# Side-chain edits to a minibinder against a Sushi domain-containing protein

The target is a Sushi domain-containing protein from Clupeocephala.

Target sequence: MTHSFIECQGAEPRNCPEPEVPENGGLACVTADNQRLCKPMCNHGYDFAFLRMSRLYDKCSEQTNYKWDTQYVGGNKLAVCNRQSLQIAGAKSAYFPKDQDCRTTKSIRQLQNNTLETFIGEVKNKGIAGAAQHACLVCG

Starting binder sequence: VSKATEAHIRELVENLLAGMPDYDPSIDEEVQEIADAIDDPDIAEALLRTYERVKRRWIRRLRRAKQ

Predicted complex (target, then binder):
């Protein structure tokens, strides 16, 4: 994990385009089973523009013809975080806690690792096999 | 539930259904799972109520478009 200090760019599969990172949020990404998986996250005080609880992450792989399987936002824009007083559109794990926004989380190794380990566990719970590789957090 | 919250819920439901090419009963299950995960029962109820209203209108539009 920490030996992959490079930004999220350049991860396998290389044919997958770099996803756009939501402003006022971030992406937690990992490569597993030859798929790039990215969980959009919103900062406290923001909510997603689309219901995402059953679509925790987006994926890109050979099976998706190296295109992100977005929820009709279009292209490589996986999610949008809009200012909202309530966070109801996504799973609870898709929101950074109050006072621990994406940039704070990324700057603190333990918080970043906890966020990435949570996502890795969620990926395994979905039955995706293989070692998690190139796990990273990127902020918008 | 405030008017701002109801408007947010309606927008989320409308965005969800606008992305669907046709009705599939699995979307009912998906929305129910979302409602079950919401801690505030008034918000969960507002989501379910809004979904049913918008879905009913949306299905009518789909059926007319196929005629």
């Amino acid at each position: 994990m920490t030996h992959s200090f490079i930004e999220c760019q350049g991860a396998e599969p290389r044919n997958c385009p770099e996803p756009e990172v939501p402003e006022n949020g971030g992406l937690a990404c990992v490569t597993a089973d030859n798929q790039r998986l990215c969980k959009p996250m919103c900062n406290h005080g923001y909510d997603f523009a689309f219901l995402r609880m059953s679509r925790l992450y987006d994926k890109c792989s050979e099976q998706t013809n190296y295109k992100w399987d977005t929820q009709y936002v279009g292209g490589n824009k996986l999610a949008v975080c809009n200012r909202q007083s309530l966070q109801i559109a996504g799973a609870k794990s898709a929101y950074f806690p109050k006072d621990q926004d994406c940039r704070t989380t990324k700057s603190i190794r333990q918080l970043q690792n906890n966020t990435l380990e949570t996502f890795i566990g969620e990926v395994k719970n979905k039955g995706i096999a293989g070692a998690a590789q190139h796990a990273c957090l990127v902020c918008g | 539930v405030s008017k701002a919250t109801e408007a947010h819920i309606r927008e989320l439901v409308e965005n969800l259904l606008a992305g669907m090419p046709d009705y599939d009963p699995s979307i009912d299950e998906e929305v129910q799972e979302i409602a079950d995960a919401i801690d505030d029962p008034d918000i969960a109820e507002a989501l379910l109520r809004t979904y049913e209203r918008v879905k009913r209108r949306w299905i009518r539009r789909l059926r007319r478009a196929k005629q």

All structures and changes in binding described here are predicted, not measured.

## 1. His8 to Lys

Editing His8 to Lys, in the binder's first helix, is predicted to render it less potent at binding the target. Histidine hydrogen-bonds to target Asp47 and Gln84 and rests against both and Ile88. Lysine could in principle pair with the aspartate, but it lacks the flat ring, and this complex cannot be modelled reliably enough to assign contacts. The starting sequence remains the working design.

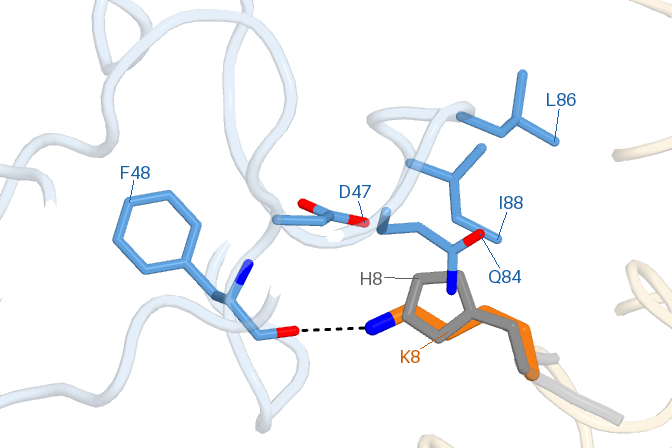
His8 to Lys, with the old side chain in gray, the new in orange, and target Asp47, Phe48, Gln84, Leu86 and Ile88 in blue. In every panel, a dashed line is a polar contact in that particular model; a bond that most other predictions lack is treated as absent in the text.

## 2. Leu16 to Trp

After the edit of Leu16 to Trp, also in the first helix, the binder is expected to gain affinity over the working design. Leucine touches only target Leu51, whereas tryptophan reaches Phe50 as well. The broad indole probably buries more of this hydrophobic loop surface. Trp16 is carried forward.

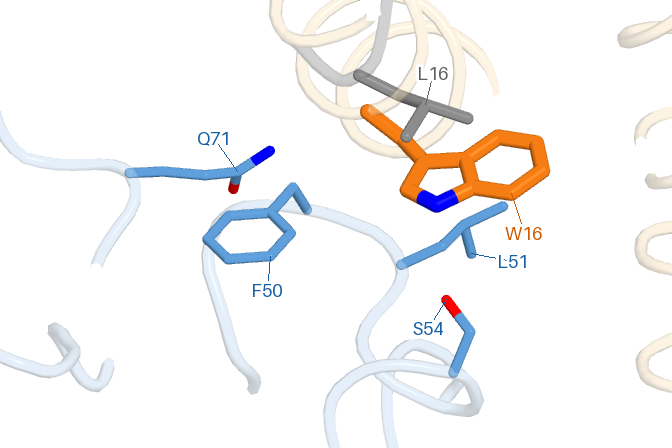
Leu16 to Trp, with target Phe50, Leu51, Ser54 and Gln71.

## 3. Gly19 to Ala

Predicted binding worsens with Gly19 to Ala in the first helix. Glycine only grazes target Gln71, and the added methyl group settles against it. That closer contact does not explain the loss, particularly as alanine usually suits a helix. Gly19 stays.

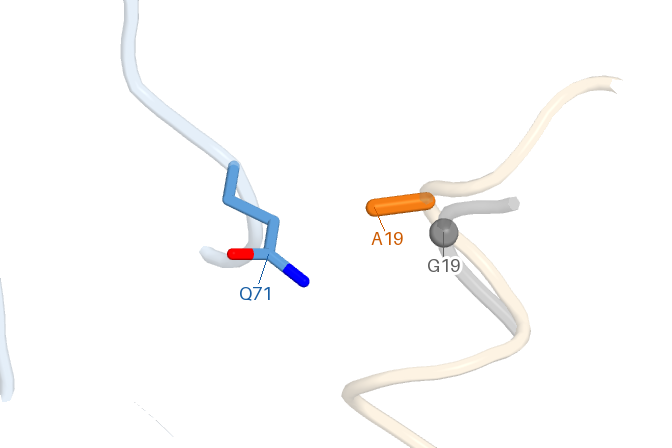
Gly19 to Ala, beside target Gln71.

## 4. Leu12 to Glu

Leu12 to Glu makes the binder far less potent in the predictions. From the first helix, leucine nestles among target Ala49, Phe50, Leu51, Ile88 and Ala89. Glutamate keeps only Phe50 and Leu51 and, despite a hydrogen bond to the Phe50 backbone, brings its negative charge near target Asp47. Binder Ile43 also loses contact with target Leu86. Lost hydrophobic packing and charge repulsion probably both contribute, and the edit is dropped.

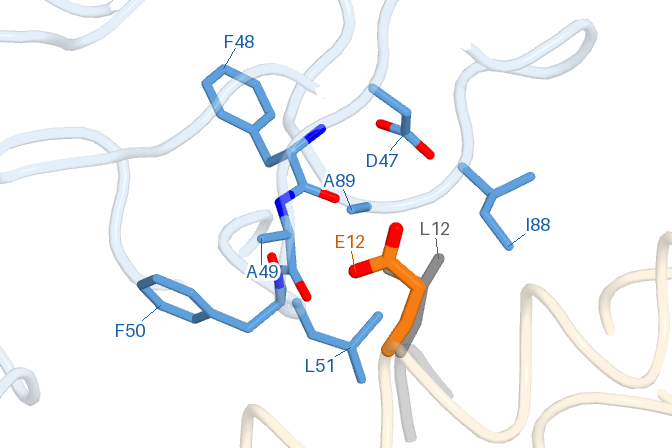
Leu12 to Glu, among target residues Asp47 through Leu51, Ile88 and Ala89.

## 5. His8 to Tyr

With His8 changed to Tyr, computed affinity is about level with that of the working design. Tyrosine preserves the packing against target Asp47, Gln84 and Ile88 and the hydrogen bond to Asp47, while trading the bond to Gln84 for one to the Phe48 backbone. One polar ring apparently substitutes for another. The working design keeps His8.

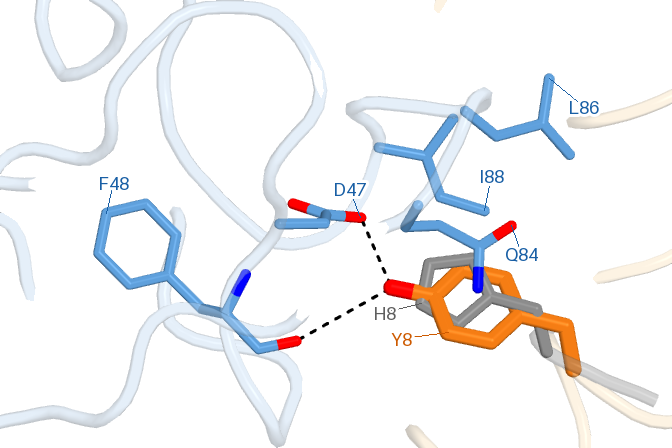
His8 to Tyr, with target Asp47, Phe48, Gln84, Leu86 and Ile88.

## 6. Ile43 to Val

Modelled binding holds with Ile43 to Val in the third helix. Both branched side chains lie against target Leu86 and Ile88, so the extra carbon of isoleucine seems dispensable. The edit is not adopted.

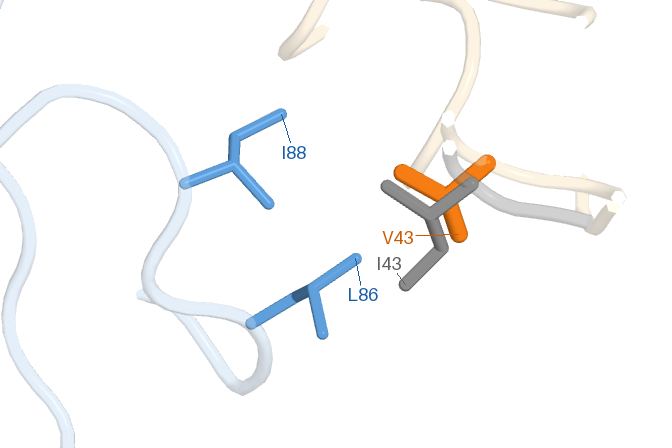
Ile43 to Val, facing target Leu86 and Ile88.

## 7. Asn15 to Leu

Asn15 to Leu, in the first helix, is predicted to leave the binder less potent. Asparagine hydrogen-bonds to the backbone of target Ala49 and leans on Phe50. Leucine merely rests against Ala49, and binder Ile34 loses its contact with target Leu51. The amide may help align the binder on this loop in a way a hydrocarbon cannot. Asn15 is retained.

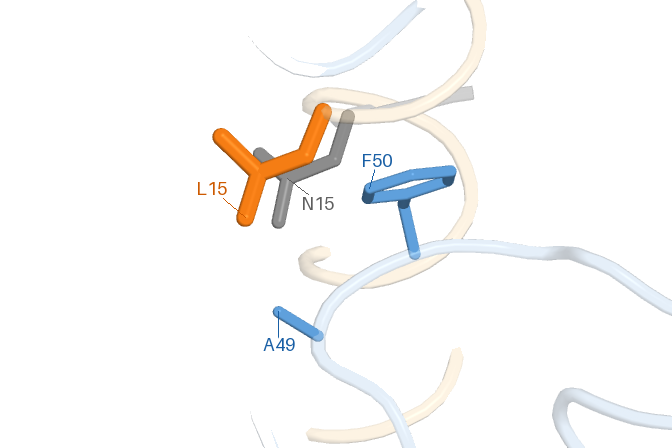
Asn15 to Leu, with target Ala49 and Phe50.

## 8. Ala37 to Trp

After Ala37 is changed to Trp in the second helix, the binder shows a computed loss in affinity relative to the working design. Both residues contact target Met53, so the much larger ring gains no new partner. Its bulk may be awkward here, although the contacts alone do not establish a cause. Ala37 stays.

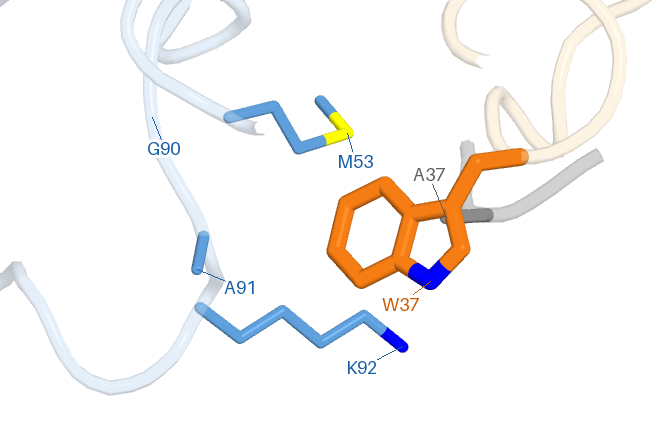
Ala37 to Trp, with target Met53, Gly90, Ala91 and Lys92.

## 9. Ile43 to Arg

Binding is expected to weaken with Ile43 to Arg. Arginine retains the contact with target Ile88 but gives up Leu86, whose backbone now forms a hydrogen bond with binder His8. Since valine keeps both contacts and is tolerated, this nonpolar pair seems to prefer a compact hydrophobic partner to a long, charged one. Ile43 is kept.

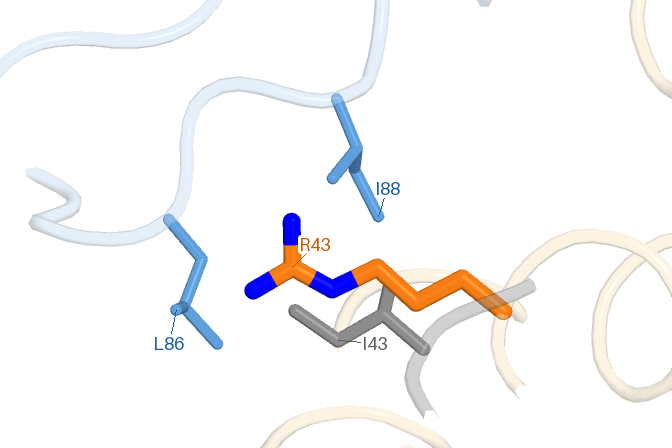
Ile43 to Arg, facing target Leu86 and Ile88.

## 10. Leu47 to Met

Editing binder Leu47 to Met, in the third helix, renders the design neither more nor less potent in the predictions. Leucine just brushes target Leu51, while the flexible methionine makes fuller contact with it. The added packing brings no evident benefit, and the working design is unchanged.

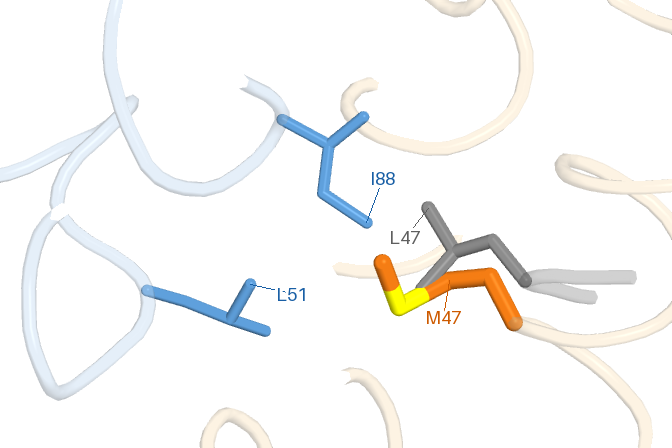
Binder Leu47 to Met, with target Leu51 and Ile88.

## 11. Leu12 to Phe

After the edit of Leu12 to Phe, predicted affinity falls far below that of the working design. Leucine fits between the target's Ala49 to Leu51 stretch and its Ile88 and Ala89. With phenylalanine, the binder's placement is too uncertain to describe. Taken with the glutamate design, this suggests that the site requires a particular size and shape as well as hydrophobicity. Leu12 remains.

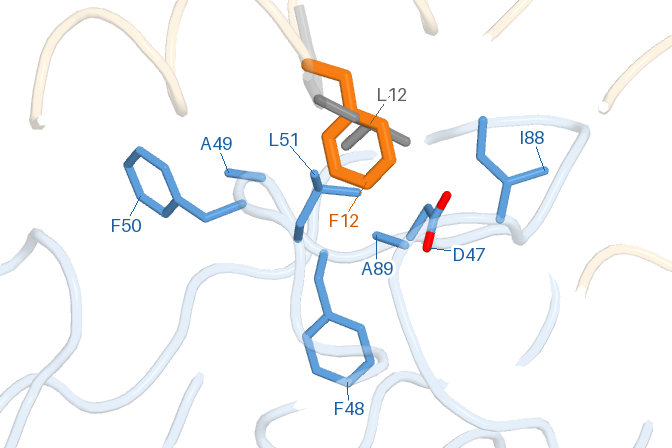
Leu12 to Phe, with target residues Asp47 through Leu51, Ile88 and Ala89.

## 12. His8 to Phe

Computed binding worsens with His8 to Phe. The new ring lies against target Asp47, Gln84 and Ile88 and also reaches Leu86, but both of histidine's hydrogen bonds disappear. Tyrosine differs from phenylalanine only by a hydroxyl and is tolerated, which points to a need for hydrogen bonding here. The edit is set aside.

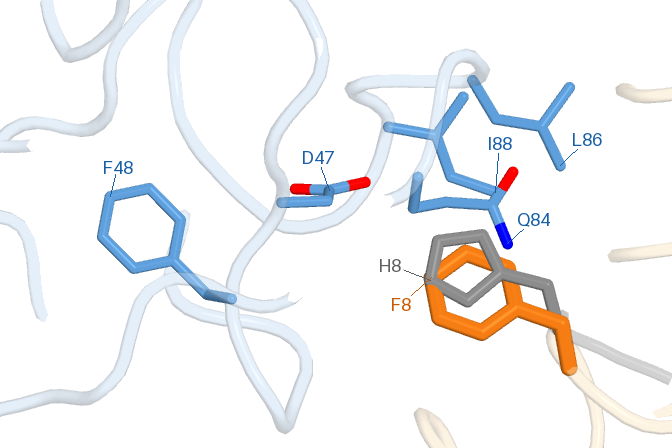
His8 to Phe, with target Asp47, Phe48, Gln84, Leu86 and Ile88.

## 13. Asp39 to Glu

Asp39 to Glu leaves the binder's predicted potency about the same. From the loop between the second and third helices, either acid forms a salt bridge with target Lys92, so the pairing appears to accommodate an extra methylene. Asp39 is retained.

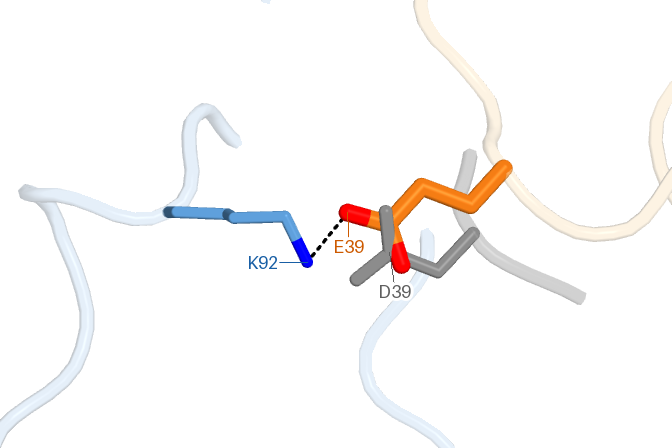
Asp39 to Glu, opposite target Lys92.

## 14. Val31 to Leu

With Val31 changed to Leu in the second helix, the binder is expected to show a large gain in affinity over the working design. Valine has no consistent contact with the target, and leucine only skims target Leu51. So light a touch does not explain the size of the gain. One possibility is that leucine fills space between the binder's helices and steadies the binding face. Leu31 joins Trp16 in the working design.

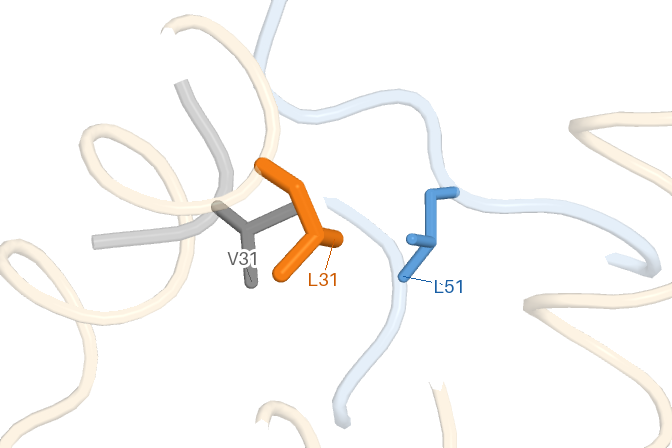
Val31 to Leu, near target Leu51.

## 15. Glu30 to Leu

Modelled binding declines with Glu30 to Leu in the second helix. Glutamate sits against target Ser54 and hydrogen-bonds to it, whereas leucine hardly reaches the serine and has no polar group to offer. Losing that interaction is the likely cost. Glu30 stays.

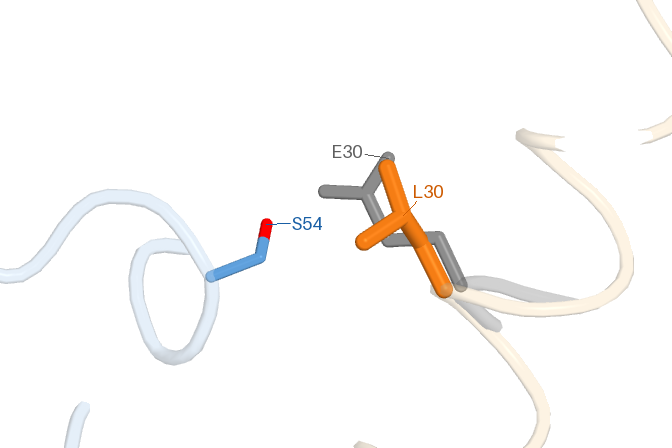
Glu30 to Leu, beside target Ser54.

## 16. His8 to Asn

His8 to Asn is predicted to render the binder far less potent. Asparagine keeps the hydrogen bond to target Gln84 but loses the one to Asp47, together with all of the ring's packing. Elsewhere, binder Ala37 regains contact with target Met53, without making up the difference. Polarity alone seems insufficient at position 8, and the edit is discarded.

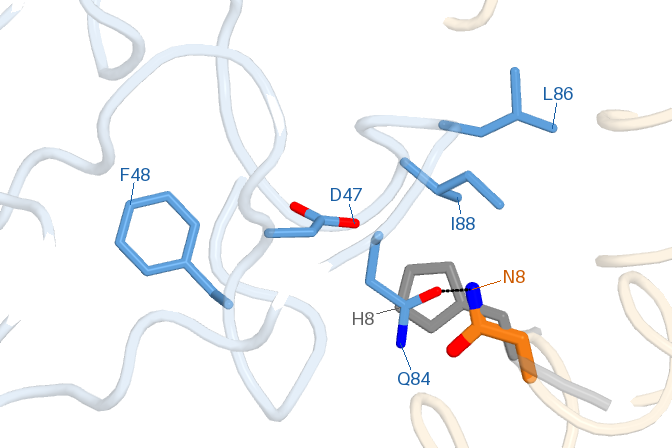
His8 to Asn, with target Asp47, Phe48, Gln84, Leu86 and Ile88.

## The resulting design and the target's preferences

The best design overall carries two edits, Leu16 to Trp and Val31 to Leu. It is predicted to bind far better than the starting binder, and its interface is modelled with confidence.

Final binder sequence: VSKATEAHIRELVENWLAGMPDYDPSIDEELQEIADAIDDPDIAEALLRTYERVKRRWIRRLRRAKQ

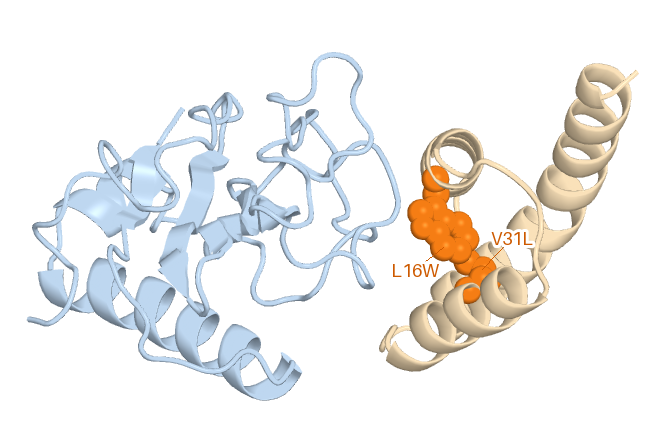
The whole final complex, with the target in pale blue, the binder in pale orange, and binder Trp16 and Leu31 as orange spheres.

The predictions favor a binder that covers the hydrophobic loop surface around target Phe50, Leu51 and Ile88, chiefly with its first helix. There they favor leucine at position 12 and a broad tryptophan at 16, with the unvaried Ile9 and, from the second helix, Ile34 adding nonpolar contacts. Binder position 43 accepts isoleucine or valine against target Leu86 and Ile88. Leucine is strongly preferred to valine at 31, although it scarcely meets the target.

Around this patch, the predictions favor specific polar partners. Binder position 8 does best with a ring that also hydrogen-bonds to target Asp47, either histidine or tyrosine. Binder Asn15 suits the backbone of target Ala49, binder Glu30 suits target Ser54, and either acid at 39 pairs with target Lys92.

The changes most to avoid, judged by predicted affinity, are an acid or a bulky phenyl ring at binder position 12 and a small amide at 8. The predictions also disfavor lysine or phenylalanine at 8, leucine in place of the hydrogen-bonding residues at 15 and 30, arginine at 43, and the added bulk of alanine at 19 or tryptophan at 37.